# Fitting a nanobody to the helices of phosphoribosyl-ATP pyrophosphatase

The surface to be covered is mostly helical, with nonpolar patches set among charged side chains. It belongs to phosphoribosyl-ATP pyrophosphatase, an enzyme of histidine biosynthesis, and the binder is a nanobody. All structures and outcomes here are computed predictions, with nothing measured at the bench.

Target: MELSNVLYEVSKVIEDRKVNPKEGSYTNYLFDKGIDKILKKVGEEATETVIASKNDDNKEVIYEMSDLMYHLSVLLSIKGLSWDDVFEELARRELKESNLKKFNTKGEI

Starting nanobody: QVQLQESGGGLVQAGGSLRLSCAVSGITVSTVWMYWYRQAPGKQRELVAIILTSGKTVYADSAKGRFTISRDNTKNTVYLQMDNLKPEDTAVYYCNAKRGITRYWGQGTQVTVSS

The two are predicted to dock like this:
Amino acid sequence: MELSNVLYEVSKVIEDRKVNPKEGSYTNYLFDKGIDKILKKVGEEATETVIASKNDDNKEVIYEMSDLMYHLSVLLSIKGLSWDDVFEELARRELKESNLKKFNTKGEI
Amino acid sequence: QVQLQESGGGLVQAGGSLRLSCAVSGITVSTVWMYWYRQAPGKQRELVAIILTSGKTVYADSAKGRFTISRDNTKNTVYLQMDNLKPEDTAVYYCNAKRGITRYWGQGTQVTVSS
């Protein structure tokens, strides 16, 4: 399994649950509850990531970050978006920032 | 060991075309974002194009509609097709790979566009 594909594999399973609901699936529970529940989970996992980071607990940071990424993936799905949309925007920002004219730094980047 | 080698540069008349190649070893080009930069004498280095792992591409305004970044996964090679070249495109062109926080650079290839 290529690690670069893991986030897309997570999203593939989420899309499958949307089209082919599965009894007992947490993803289907989230879709059944709707966007407000999904948004609440995103906020909660972001907060848990902050707490884990302030406690200097790297295992917990990875755990809560993974939960945040999962719930963000569900949010993208319910909005009809994908991680490709996010990454394309991040790449566009990188290109813009890389090409900014910087009078104070004389080309340091 | 990661190595990037650019080729395909040279002298071309304005309005002409060139295709740059970046042969890569030690890293699989489909697993990282790949970049083309250029630097003209006395100017800041400019990011020209990016190809994402998905195959989606992003371009600087100076390159849109004229330049195309692509890759060939079987040859582990990234390309920059440059059409309708202008004297302002004269620069050393560099390919770059980013894996995590580490960047890997090629040595560059000179492109010179005469009027």

Residues are numbered sequentially along each chain, not by an antibody scheme. At the outset, the binder's W33, I50, L52 and V58 gather around target A91, and its Y35 and R103 meet target E94. Each round makes one mutation in the best design so far and is compared with that design.

## Round 1: Y35F

Q: Binder Y35, in CDR1, lies against target E94 and hydrogen-bonds to it. What happens when phenylalanine takes its place?

A: The modelled interface deteriorates sharply, and the binder has no reliable placement. Phenylalanine lacks only the hydroxyl, so the hydrogen bond probably matters a great deal.

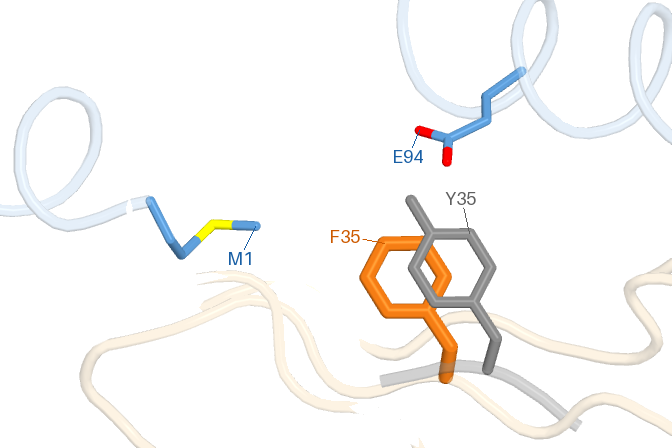
Y35F beside target M1 and E94, with the old side chain gray, the new one orange and target residues blue. Here and below, any dashes link polar atoms that lie close in one sampled model; some don't hold up in repeat predictions, and the text doesn't count them.

## Round 2: I50F

Q: Binder I50, in CDR2, rests on target A91 and L95. How does an aromatic ring fare here?

A: It brings a large predicted loss. No dependable pose emerges, perhaps because the ring cannot fit the space isoleucine fills.

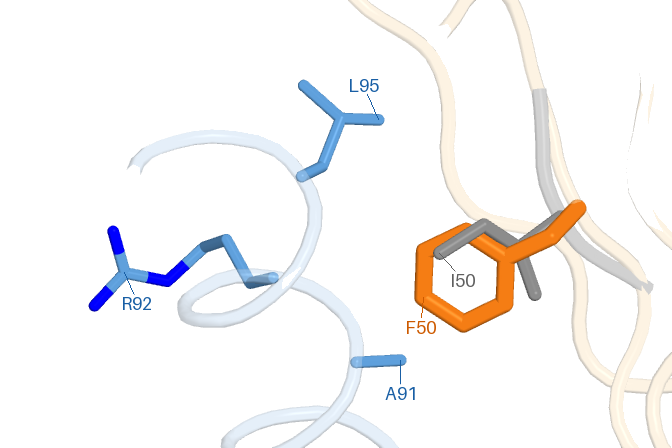
I50F laid onto the earlier design's pose, with target A91, R92 and L95.

## Round 3: V58P

Q: Binder V58, in CDR2, touches target A91 and R92. What does proline do?

A: The variant is predicted to bind far worse, and its position on the target is uncertain. Proline restricts the backbone and removes an amide hydrogen, which may distort this strand.

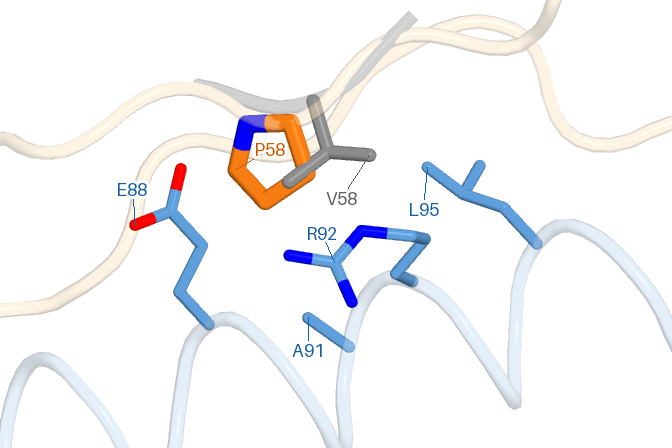
V58P with target E88, A91, R92 and L95.

## Round 4: S54V

Q: Binder S54, in CDR2, only grazes target Y8 and D84. What follows from changing it to valine?

A: We expect a weaker binder. Valine sits against both residues, but binder L52 loses contact with target A91. A nonpolar group is probably a poor neighbor for the charge on D84.

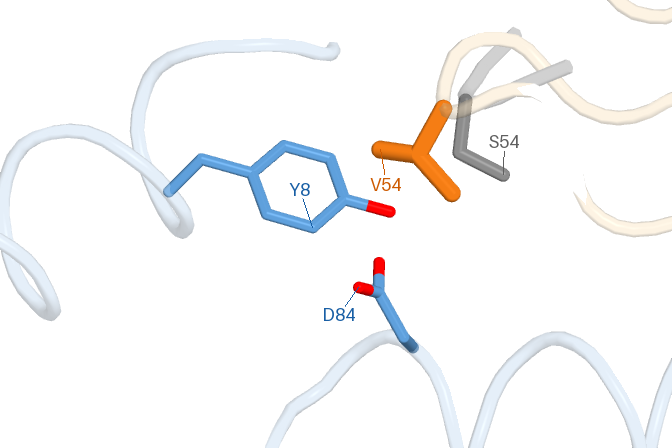
S54V with target Y8 and D84.

## Round 5: I50M

Q: Return to binder I50, against target A91 and L95. How does flexible methionine compare?

A: The modelled interface deteriorates badly, leaving no trustworthy pose. Two different hydrophobic replacements have now fared poorly, suggesting that isoleucine's compact, branched shape is what counts.

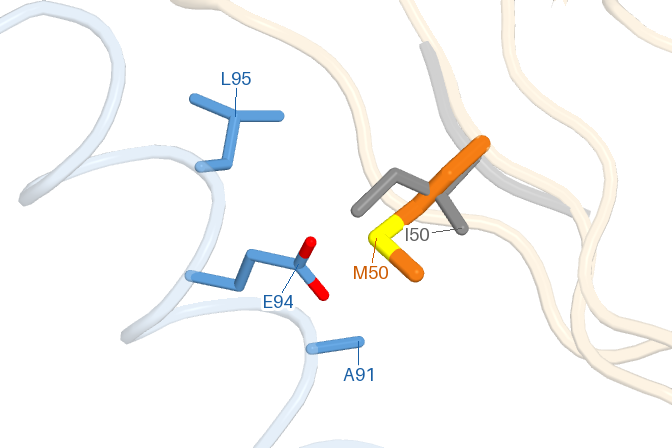
I50M laid onto the earlier design's pose, with target A91, E94 and L95.

## Round 6: L52M

Q: Binder L52, in CDR2, nestles against target F87 and A91. What if it becomes methionine?

A: This is a predicted loss. The placement is too uncertain to read contacts from, though branched leucine may fit the patch more snugly. The starting nanobody remains the best design so far.

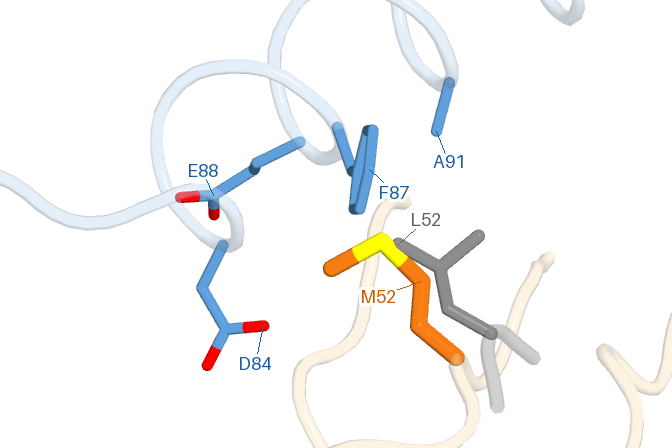
L52M with target D84, F87, E88 and A91.

## Round 7: Y59L

Q: Binder Y59, in CDR2, brushes target L95. What difference does leucine make?

A: The modelled interface is essentially unchanged. Leucine touches L95 just as lightly, so this side chain seems peripheral. Tyrosine stays.

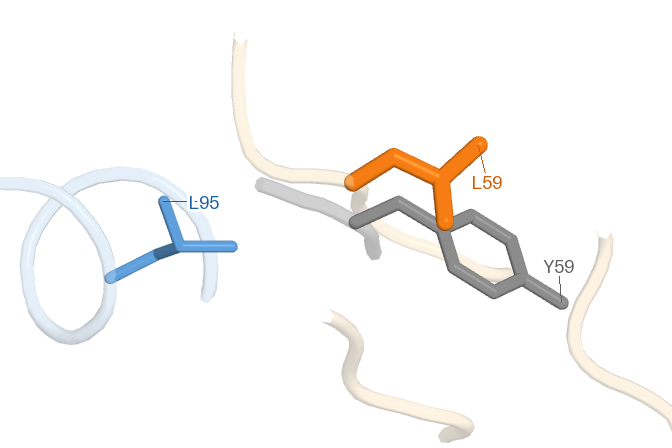
Y59L with target L95.

## Round 8: T31G

Q: Binder T31, in CDR1, makes faint contact with target S4. What happens if glycine removes its side chain?

A: Predicted binding is about the same. Glycine has no lasting contact with the target, but there was apparently little to lose. The mutation is not kept.

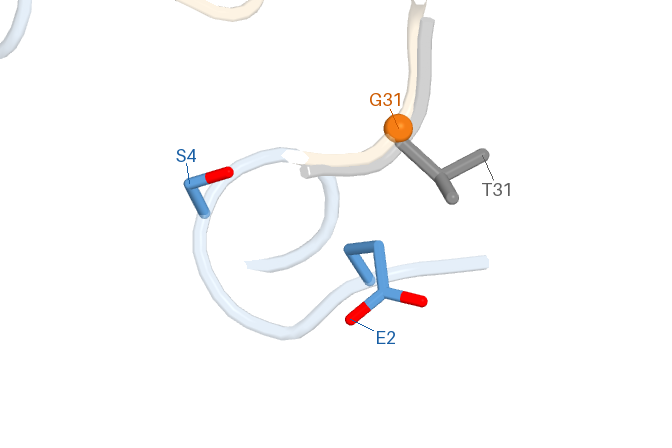
T31G with target E2 and S4.

## Round 9: K56R

Q: Binder K56, in CDR2, just reaches target D84 and E88. What comes of exchanging one positive side chain for another, arginine?

A: The modelled interface improves. R56 lies against target D84, D85 and E88 and forms salt bridges with the last two. Its longer reach and broad guanidinium group probably engage several carboxylates better than lysine's single amine. K56R is carried forward.

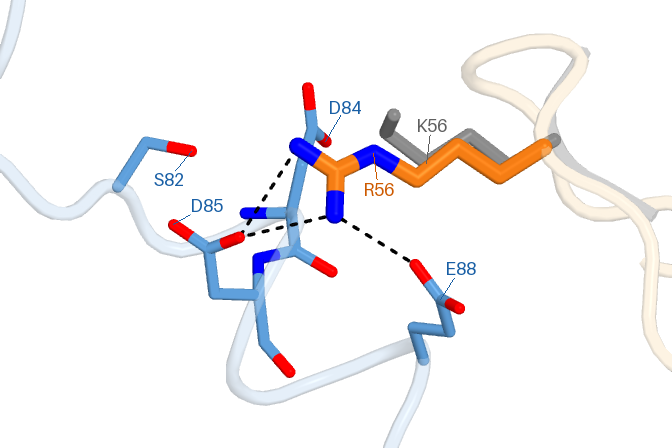
K56R with target S82, D84, D85 and E88.

## Round 10: T57A

Q: Next door, binder T57 has no persistent contact with the target. What does trimming it to alanine do?

A: There is no clear predicted gain or loss. Alanine also stays off the target, which likely explains the indifference. Threonine is retained.

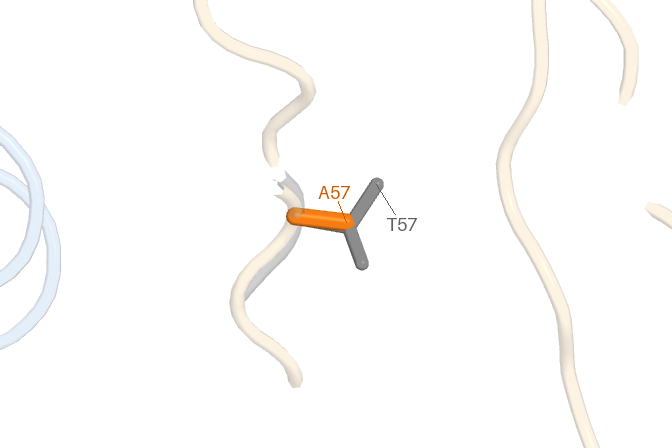
T57A, with no target residue near enough to draw.

## Round 11: S54R

Q: Binder S54 still lightly touches target Y8 and D84. How does arginine fare in its place?

A: The result is expected to be a stronger binder. R54 rests on both residues and forms a salt bridge with D84, while binder R56 gives up its packing against target E88 but keeps its salt bridges. Unlike valine, arginine complements the aspartate's charge, the likely source of the gain. The best design so far now carries K56R and S54R.

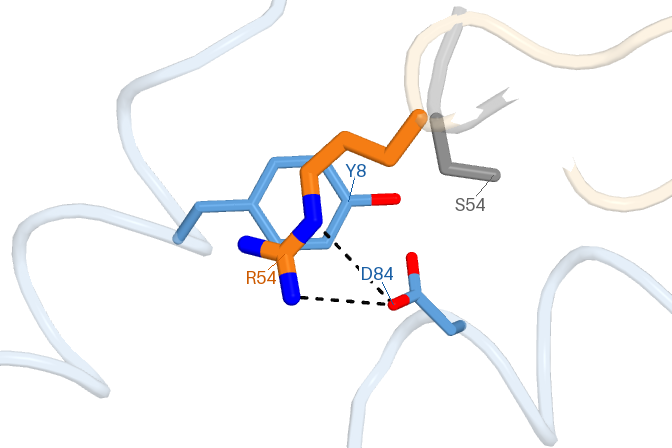
S54R with target Y8 and D84.

## Round 12: T31S

Q: In this design, binder T31 touches target E2 and makes a backbone hydrogen bond to target S4. What changes with serine?

A: The modelled interface holds level. Serine keeps the E2 contact without the hydrogen bond, which suggests that the bond adds little. Threonine stays.

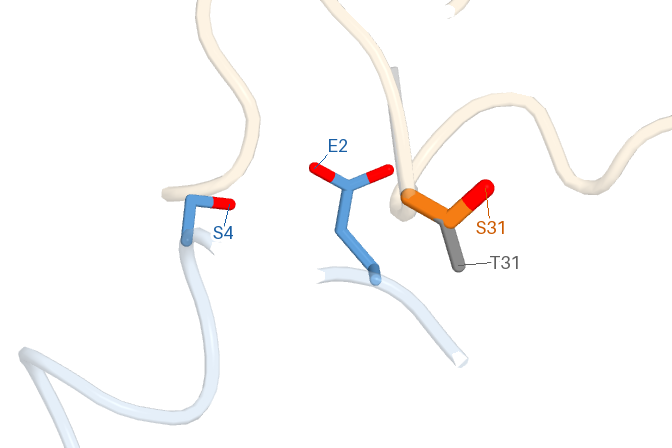
T31S with target E2 and S4.

## Round 13: R56A

Q: Binder R56 leans on target D84 and forms salt bridges with target D85 and E88. What happens with alanine?

A: The variant is predicted to bind worse. Alanine touches E88, but both salt bridges are gone, and their absence probably accounts for the loss. R56 remains.

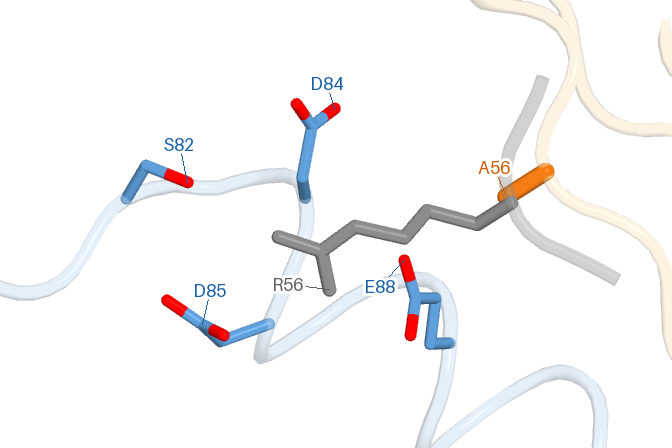
R56A with target S82, D84, D85 and E88.

## Round 14: T28E

Q: Binder T28, in CDR1, makes no regular contact with the target. What does glutamate's negative charge do here?

A: Predicted binding hardly moves. Glutamate finds no steady partner either, and binder T31 loses its backbone hydrogen bond to target S4, again at no evident cost. The mutation is set aside.

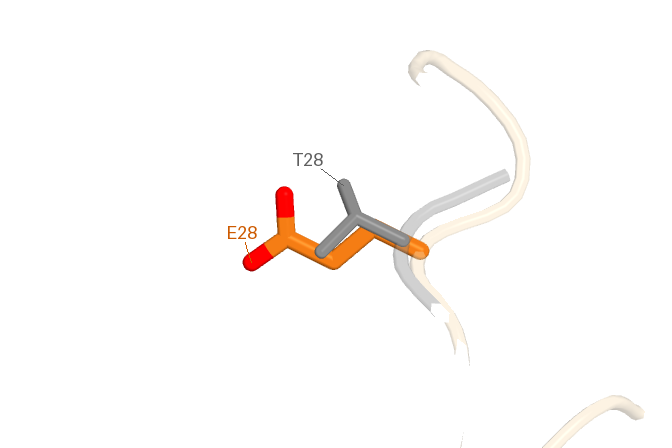
T28E, with no target residue within drawing range.

## Round 15: R54L

Q: Binder R54 contacts target Y8 and D84, with a salt bridge to the latter. How does leucine compare?

A: It gives a large predicted loss. Leucine still touches both residues, and binder R56 gains packing against target D85 and E88, but the D84 salt bridge disappears. As with valine, the likely problem is a nonpolar group beside a carboxylate. R54 is kept.

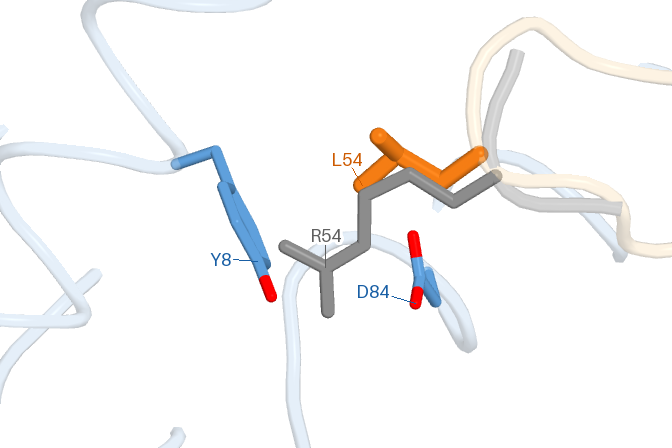
R54L with target Y8 and D84.

## Round 16: R56D

Q: Binder R56 sits among target D84, D85 and E88, in salt bridges with the last two. What if aspartate reverses its charge?

A: We expect a much weaker binder, and no convincing pose is found. Alanine merely removed the attraction, whereas aspartate probably adds repulsion from three acidic neighbors.

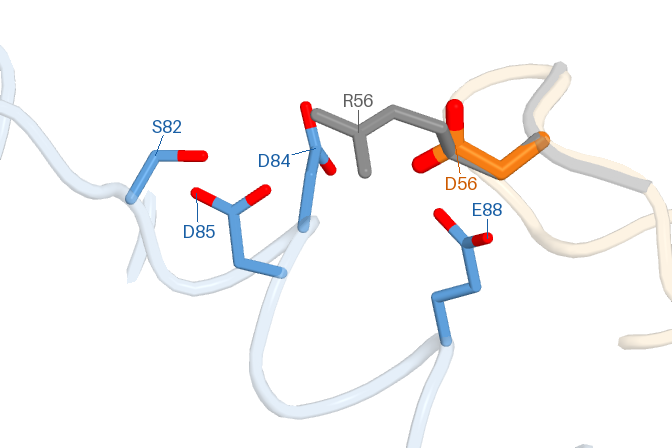
R56D laid onto the earlier design's pose, with target S82, D84, D85 and E88.

## Round 17: T31I

Q: Binder T31 has its contact with target E2 and its backbone hydrogen bond to target S4. What does the bulkier isoleucine do?

A: The modelled interface is much as before. Isoleucine keeps only the E2 contact and is not adopted. With glycine and serine also neutral, this position appears tolerant.

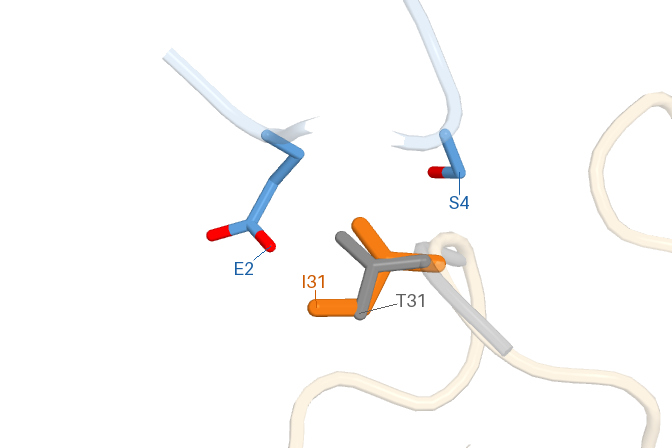
T31I with target E2 and S4.

## What this target wants from a binder

The best design overall carries S54R and K56R. It is predicted to bind far better than the starting nanobody, although its modelled interface is only moderately confident.

Final nanobody: QVQLQESGGGLVQAGGSLRLSCAVSGITVSTVWMYWYRQAPGKQRELVAIILTRGRTVYADSAKGRFTISRDNTKNTVYLQMDNLKPEDTAVYYCNAKRGITRYWGQGTQVTVSS

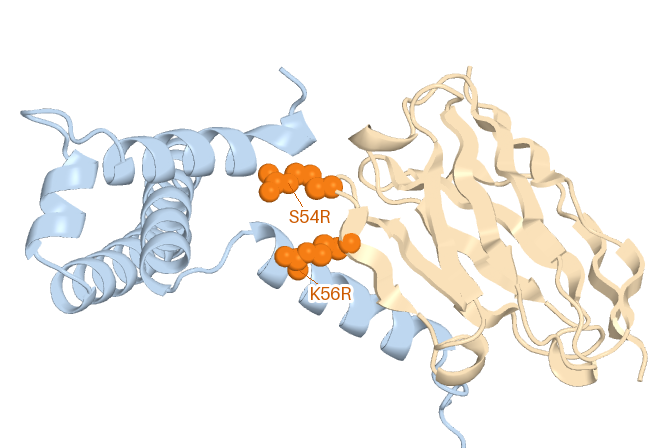
The whole final complex, with the target pale blue, the binder pale orange and the side chains that differ from the start as orange spheres.

The predictions favor keeping branched hydrophobic side chains around target A91: isoleucine at binder position 50, leucine at 52 and valine at 58. They also favor tyrosine at binder position 35, with its hydroxyl directed at target E94. Binder W33 covers target F87, L90 and A91, binder L47 rests on target L95 and S98, and binder R103 pairs with target E94, but these three were never mutated, so their importance is untested.

The predicted gains come at the target's acidic cluster, with arginine at binder position 54 facing D84 and arginine at 56 facing D85 and E88. Binder positions 28, 31, 57 and 59 are indifferent to the replacements tried.

The predictions argue against losing the hydroxyl at binder position 35, reshaping the side chains at 50 or 52, putting proline at 58, or presenting the acidic cluster with a nonpolar or negative side chain. They favor a close hydrophobic fit on the helix, with positive charge placed where it can reach the carboxylates.